User: My target is bacterial O-succinylbenzoate–CoA ligase, possibly just one domain, and my binder is a nanobody.

Target: MATTGDMGYIDEDRYLYLVDRSSSLIITGGVNIYPQEIENELAVHEDIADVAIVGRAHDDLGKIPVAFVMLSDGVSEEGMAEQLTQWLGERIAKFKIPREFHFIDELPRTPTGKLVKRHLPDLEPVTG

Starting nanobody: EVQLVESGGGLVQAGGSLRLSCVASGITIDKRLLAWYRQPPGNERDWVATIFDDLASYADSVKGRFTVSRDNAKNTLYLQMNSLEPEDTATYYCWDFGQQIWGQGTLVTVSS

Predicted structure:
């Protein structure tokens, strides 16, 4: 029972169930990748306002880590994927570095600030 | 102000096809996370599909039958629905995760 009083907020129990089911663990080629570790590193970057790391299905690797990044005001996305890759390379193991960076206007978070993960981890190219 | 307006609903026979449109204003859709939801009569609103840029995901019940897409020039999100079943009968809504707003919905009725 969703209510319009929540401006389209989905039933909280179903919402929380889906968050738990996504678990945050990404297994890339048999290697464990924890999104929160990468998110914590990126969150201190001055050019990043918000970030989410999710797994995307990959034919050979199972899942790969990809990043959805909201940049700080006035920051250009030009060259940013390469910059962030190099920045992370100094801070985390190479296999944990996101394979893609997607620059997004707003991330889907609950009023309490929790990422709504059910809609990001399964995104795959539809026309590619 | 952001508005989403759905259209394209109607009555269709089982096995048929429809294409729904969601025209956005107040935002440009190219860097927004957008979704289709549906509310069957007397039931809760269910997720159907999500799109960001050229990436999408689908509910299991619609995979292979429904395709979400967008046209940046028209600032419009589409839902192509093929092989429709009576269980697809619902009011279909588009949703913007950032602004947390719904459109007013478009009714799809699939007759057996």
């Amino acid at each position: 029972m969703a209510t319009t009083g929540d401006m389209g907020y989905i039933d909280e129990d179903r919402y929380l169930y889906l968050v738990d089911r996504s678990s945050s663990l990404i297994i890339t080629g048999g290697v464990n990748i924890y999104p929160q570790e990468i998110e914590n590193e990126l969150a201190v970057h001055e050019d990043i306002a918000d970030v989410a790391i999710v797994g995307r299905a990959h034919d050979d690797l199972g899942k790969i880590p990809v990043a959805f990044v909201m940049l700080s005001d006035g920051v250009s996305e030009e060259g940013m994927a390469e910059q962030l890759t190099q920045w992370l390379g100094e801070r985390i193991a190479k296999f944990k570095i996101p394979r893609e960076f997607h620059f997004i206007d707003e991330l889907p978070r609950t009023p309490t600030g929790k990422l709504v993960k059910r809609h990001l981890p399964d995104l795959e190219p539809v026309t590619g | 102000e952001v508005q989403l307006v759905e259209s394209g609903g109607g009555l269709v026979q089982a096995g048929g096809s429809l294409r729904l449109s969601c025209v956005a204003s107040g935002i440009t859709i190219d860097k927004r996370l957008l979704a289709w939801y549906r509310q069957p009569p007397g039931n809760e609103r269910d997720w159907v599909a999500t799109i960001f840029d050229d990436l999408a995901s689908y509910a299991d019940s619609v995979k292979g039958r429904f395709t979400v897409s967008r046209d940046n020039a028209k600032n419009t999100l589409y839902l192509q629905m093929n092989s429709l079943e009576p269980e697809d009968t619902a009011t279909y809504y588009c949703w913007d995760f950032g602004q947390q707003i719904w459109g007013q919905g478009t009714l799809v009725t699939v007759s057996s």

Where is the site?

Model: It centres on the target's strand residues Phe68, His102 and Ile104, loop residue Pro108, and the stretch from His119 to Val126. Numbering is sequential along each chain, not an antibody scheme. All structures and outcomes here are computed, not measured.

User: Swapped residues are always the nanobody's, their partners the target's, and the parent is the best design so far. Round 1 is Ser57→Asn with Phe97→Tyr. Ser57 lies against Asp122 and Leu123, Phe97 against Pro108 and His119. Does this help or harm binding?

Model: It harms predicted binding greatly. No reliable pose emerges, and neither swap can be blamed individually.

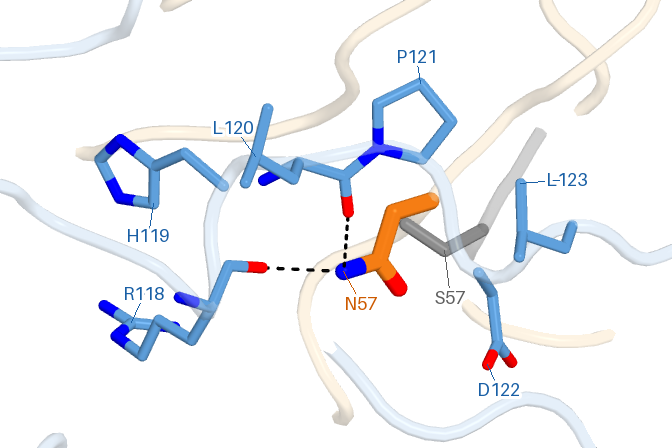
Ser57→Asn near target Asp122 and Leu123, with the old side chain gray, the new orange and target residues blue. In every panel, a dashed line is a polar contact in that particular model; some don't hold up in repeat predictions, and the text doesn't count them.

User: Round 2 combines Phe52→Trp, Ala56→Pro and Gln100→Arg. Phe52 contacts Phe68, His102 and Ile104; Ala56 and Gln100 hydrogen-bond to the backbones of Glu124 and Arg109, respectively. What is the expected outcome?

Model: Likely much impaired relative to the parent. The placement is uncertain, leaving no contacts to explain why.

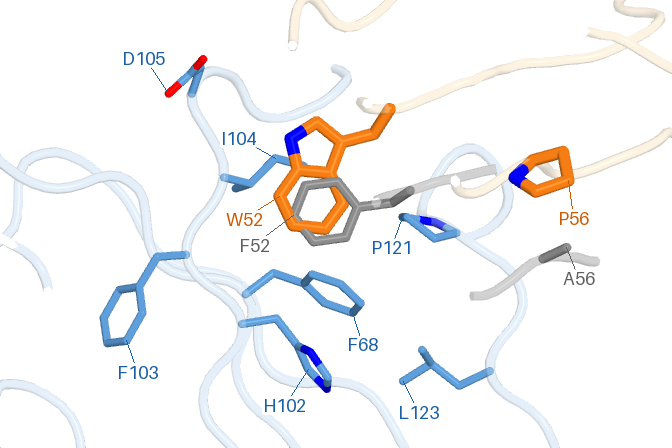
Phe52→Trp and Ala56→Pro near target Phe68, Ile104 and Leu123.

User: Round 3 is Arg32→Gln, at a CDR1 salt bridge to Glu106. Stronger or weaker candidate?

Model: Far weaker, by prediction, with no settled pose. Neutral glutamine cannot keep the salt bridge, which this starting arrangement may need.

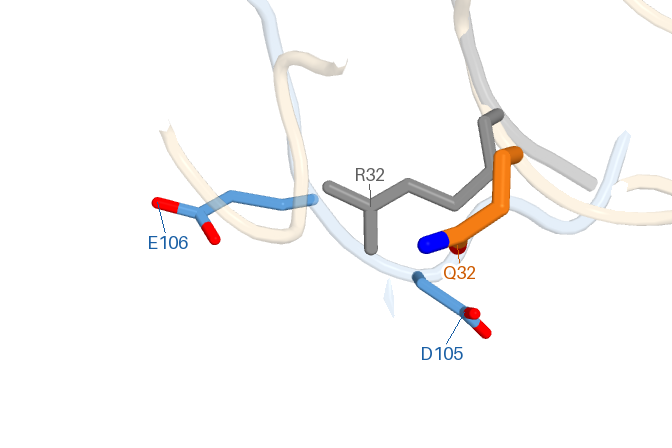
Arg32→Gln beside target Asp105 and Glu106.

User: Round 4 pairs Ala56→Pro, at the Glu124 backbone bond, with Phe97→Tyr, against Pro108 and His119. Does it hold more tightly?

Model: Seemingly not; its modelled grip loosens. The docking is too doubtful to reveal a cause.

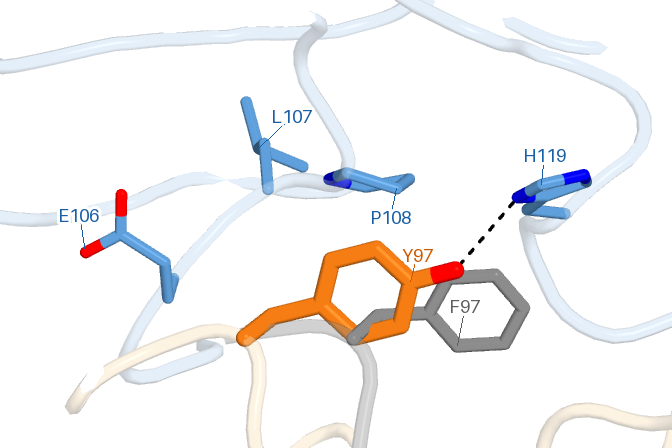
Phe97→Tyr near target Pro108 and His119.

User: Round 5 is Thr50→Tyr, Phe52→Trp and Leu55→Tyr. Thr50 hydrogen-bonds to His119, Phe52 meets the strand residues, and Leu55 touches His102 and Leu123 through Pro125. Briefly, what is the effect?

Model: It is expected to diminish binding sharply. No convincing complex forms; three enlargements together may crowd CDR2.

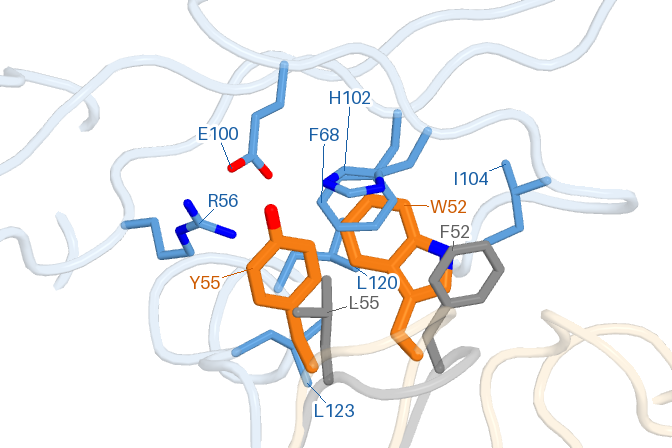
Phe52→Trp and Leu55→Tyr overlaid near target Phe68, His102 and Leu123.

User: Round 6 is Lys31→Phe, Phe52→Thr and Leu55→Pro. Lys31 pairs with Glu77 and bonds to Asp105's backbone; Phe52 and Leu55 flank His102. Help or harm?

Model: Severe predicted harm, without a dependable pose. Losing a charge and shrinking two hydrophobic side chains could each contribute.

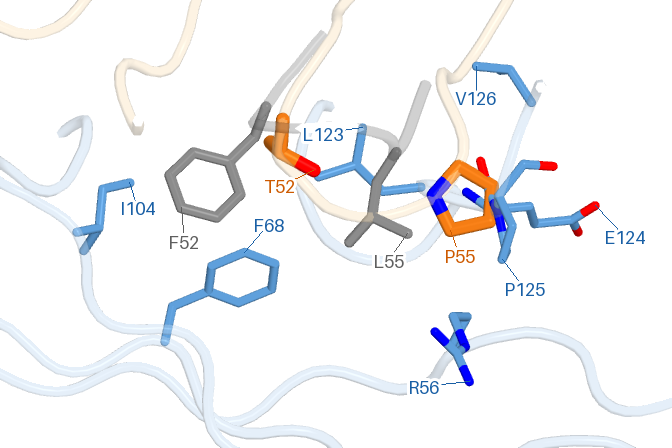
Leu55→Pro and Phe52→Thr overlaid near target Phe68, Ile104 and Leu123.

User: Round 7 is Phe52→Tyr, against Phe68 and Ile104, with Leu55→Ser, against Leu123 and Pro125. What should I expect?

Model: Binding is likely much impaired, and the position is unresolved. Both add hydroxyls to a largely nonpolar contact, which may be costly.

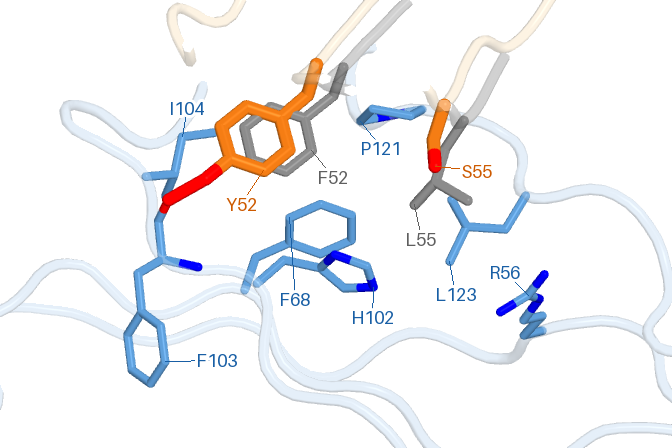
Phe52→Tyr and Leu55→Ser near target Phe68, Ile104 and Leu123.

User: Round 8 combines Phe52→Trp on the strand residues, Phe97→Tyr against Pro108 and His119, and Gln100→Arg at the Arg109 backbone bond. Stronger or weaker?

Model: Stronger, the prediction suggests, so this becomes the parent. The pose shifts: Trp52 keeps the strand contacts and adds Pro121, Tyr97 hydrogen-bonds to His119, and Arg100 only grazes Arg109 through Pro111. Binder Leu55 reaches Pro121 and Ala56 bonds to Asp122, while Lys31 and Arg32 lose their salt bridges. The larger ring and new hydroxyl plausibly compensate. Each swap also appears in an earlier losing combination, so context seems to matter.

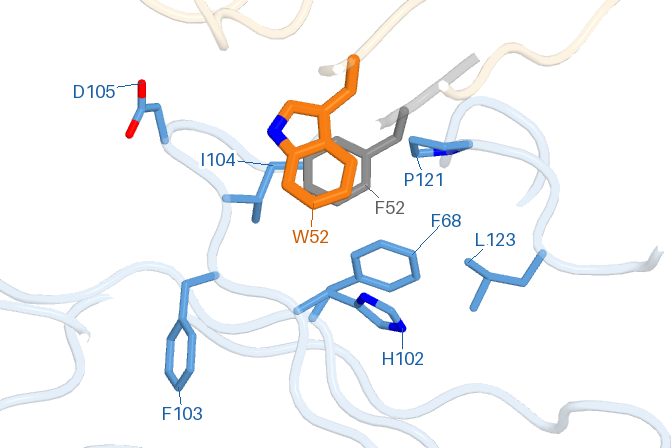
Phe52→Trp among target Phe68, His102, Ile104 and Pro121.

User: Round 9 is Leu55→Ile, on Pro121, with Ala56→Pro, at the Asp122 backbone bond. Is the hold tighter?

Model: Seemingly yes, as modelled, and both carry forward. Ile55 touches Pro121 and Leu123. Pro56 keeps the backbone bond, necessarily through its carbonyl, and may stiffen CDR2. Together they apparently outweigh binder Thr50 and Ser57 losing bonds to His119's backbone, and binder Glu44 approaching the like-charged Asp11.

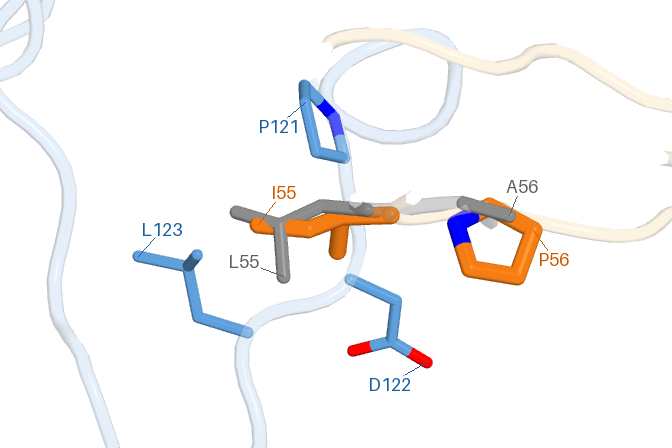
Leu55→Ile and Ala56→Pro beside target Pro121, Asp122 and Leu123.

User: Round 10 is Tyr97→Phe with Arg100→Lys. In this parent, Tyr97 contacts Glu106 and Pro108 and hydrogen-bonds to His119; Arg100 pairs with Asp6 and touches Tyr9. What is the effect, in short?

Model: It is expected to diminish binding greatly, with no clear pose. Phenylalanine lacks the hydroxyl for His119, though lysine may share the blame.

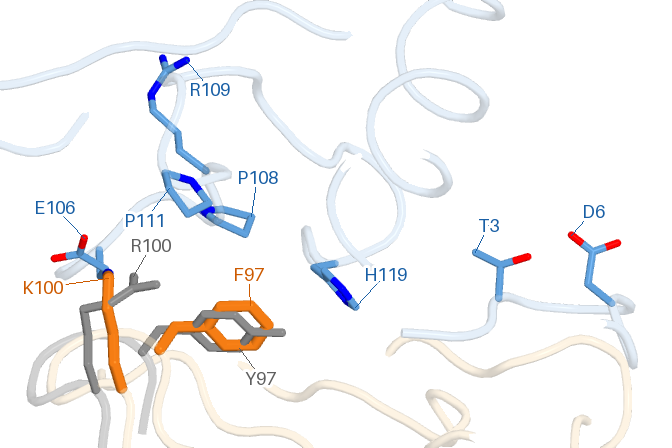
Tyr97→Phe and Arg100→Lys near target Asp6, Pro108 and His119.

User: Round 11 is Ser57→Phe, Tyr97→Phe and Arg100→Ile. Ser57 bonds to the backbones of Arg118 and Leu120, Tyr97 to His119, and Arg100 pairs with Asp6. Help or harm?

Model: Heavy predicted harm. The nanobody finds no trustworthy position, perhaps because three polar partners disappear at once.

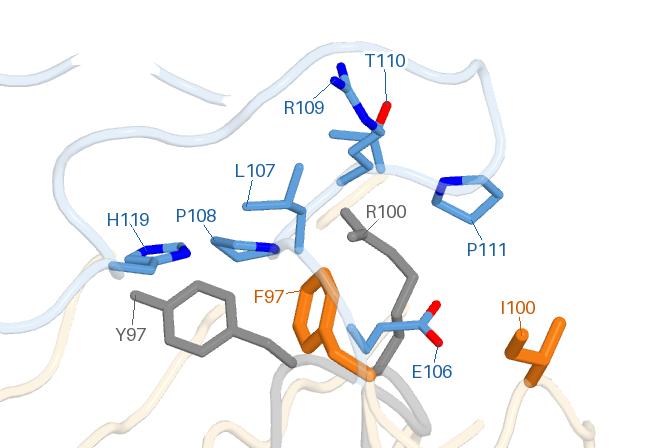
Tyr97→Phe and Arg100→Ile near target Pro108, Arg109 and His119.

User: Round 12 is Arg32→Lys, now just brushing Asp105, with Tyr97→Ile, at Pro108 and His119. How should it compare?

Model: Likely much impaired, with uncertain docking. I suspect isoleucine, which has neither ring nor hydroxyl, but it isn't isolated.

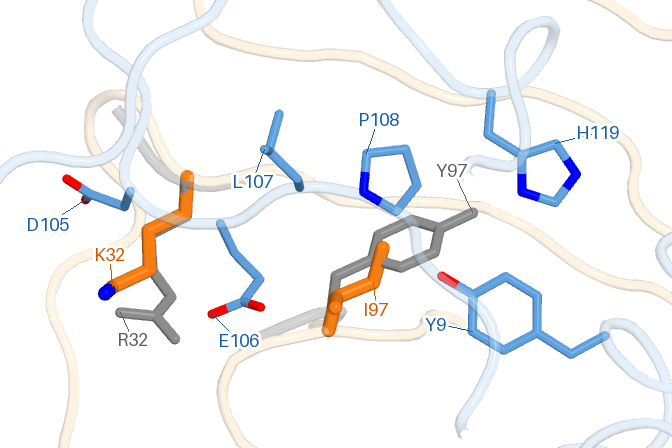
Tyr97→Ile and Arg32→Lys overlaid near target Asp105, Pro108 and His119.

User: Round 13 is Trp52→Phe alone. Trp52 spans Phe68, His102, Ile104 and Pro121. Stronger or weaker?

Model: Weaker, by prediction. Phenylalanine keeps Ile104 and Pro121 but misses Phe68 and His102, and binder Ser57 loses its Leu120 bond. Tryptophan's broader ring seems needed to cover the whole patch in this pose.

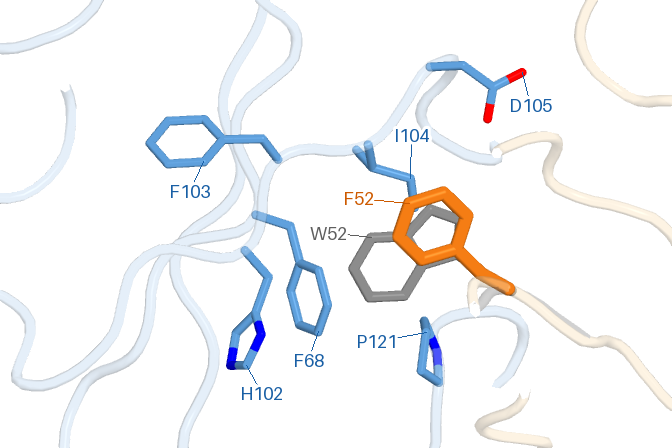
Trp52→Phe among target Phe68, His102, Ile104 and Pro121.

User: Round 14 is Lys31→Ile, Leu33→Ala and Ile55→Tyr. In this parent, Lys31 pairs with Glu77, Leu33 touches Pro108, and Ile55 meets Pro121 and Leu123. Tighter?

Model: Seemingly not; the predicted grip is far looser and the pose unreliable. Lost charge, lost packing or tyrosine's bulk could be responsible.

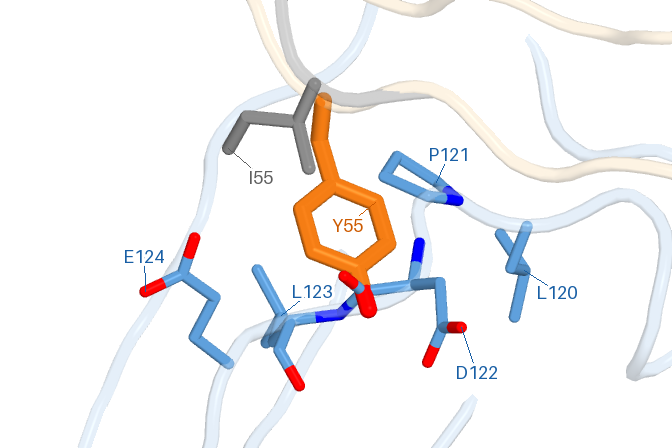
Ile55→Tyr overlaid near target Pro121 and Leu123.

User: Round 15 is Gly98→Thr, in CDR3, where glycine skims Glu106. Your short answer?

Model: It is expected to enhance binding, and becomes the parent. Threonine only brushes Asp105 and Glu106, so contacts hardly explain the gain. It may restrain the loop beside binder Tyr97.

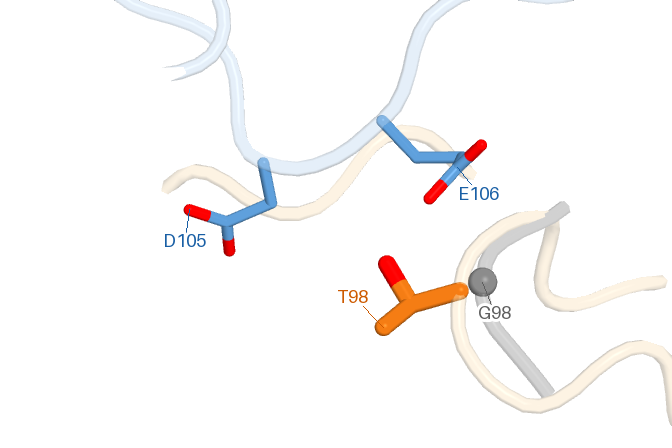
Gly98→Thr beside target Asp105 and Glu106.

User: Round 16 is Lys31→Pro. Lys31 now makes only glancing contact with Asp105. Help or harm?

Model: It harms predicted binding greatly. The nanobody sits differently, and Pro31 has no consistent partner. Proline may distort CDR1, or the positive charge may matter near this acidic loop.

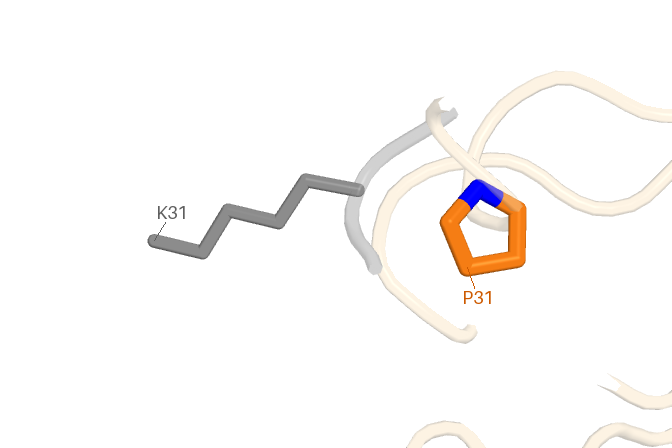
Lys31→Pro in overlay, with no target residue close enough to draw.

User: Round 17 is Tyr97→Ser. Tyr97 rests on Glu106 and Pro108 and hydrogen-bonds to His119. What outcome is expected?

Model: Likely much impaired, with no firm placement. A hydroxyl alone seems insufficient without the ring that packs and carries it out to His119.

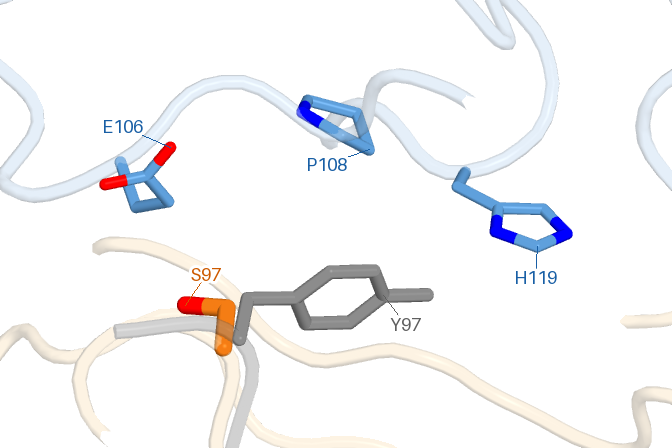
Tyr97→Ser overlaid near target Glu106, Pro108 and His119.

User: Round 18 is Arg32→Lys, Trp52→Gly and Ile55→Leu. Arg32 grazes Asp105, Trp52 spans the strand residues and Pro121, and Ile55 touches Pro121 and Leu123. Stronger or weaker?

Model: Far weaker, as computed. In a different pose, Lys32 brushes Glu106, while Gly52 and Leu55 make no lasting contact. Removing tryptophan is the likeliest cause, given round 13.

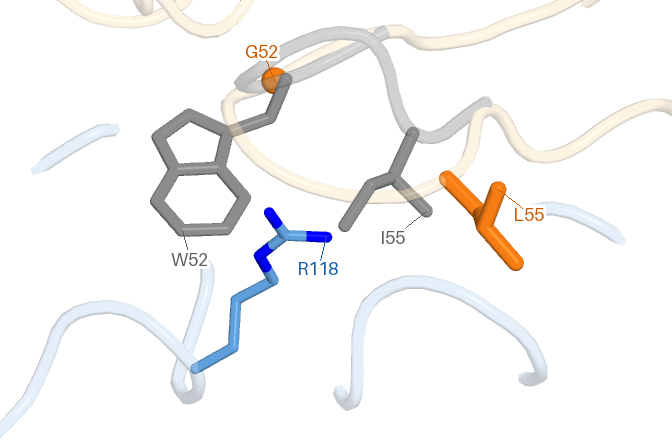
Trp52→Gly and Ile55→Leu in overlay, with target Arg118.

User: Which design is best overall?

Model: The round 15 design, carrying Phe52→Trp, Leu55→Ile, Ala56→Pro, Phe97→Tyr, Gly98→Thr and Gln100→Arg. It is predicted to bind far better than the start, with moderate confidence in its interface.

Final nanobody: EVQLVESGGGLVQAGGSLRLSCVASGITIDKRLLAWYRQPPGNERDWVATIWDDIPSYADSVKGRFTVSRDNAKNTLYLQMNSLEPEDTATYYCWDYTQRIWGQGTLVTVSS

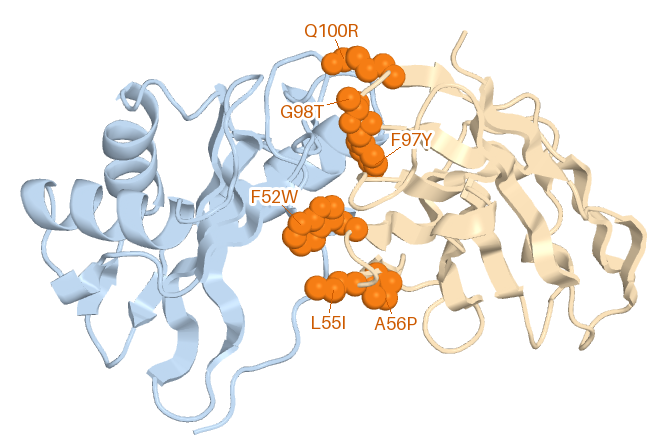
The final complex, with the target pale blue, the binder pale orange and changed side chains as orange spheres.

User: What does this target want from a binder?

Model: The predictions favor two aromatic anchors: tryptophan at binder position 52, covering target Phe68, His102, Ile104 and Pro121, and tyrosine at 97, lying on Pro108 and hydrogen-bonding to His119.

Around them, they favor aliphatic packing from binder Leu33 on Ile104 and Pro108, and from Ile55 on Pro121 and Leu123. Binder Trp47 and Thr50 flank His119, while Pro56 and the small, polar Ser57 bond to the target's backbone. Threonine is preferred to glycine at 98, though neither it nor Arg100 has a firm final contact.

They argue against shrinking either anchor, placing proline at 31, or enlarging several CDR2 residues together. Binder Glu44 and Asp46 remain near the target's Asp11, a possible repulsion that no swap tests.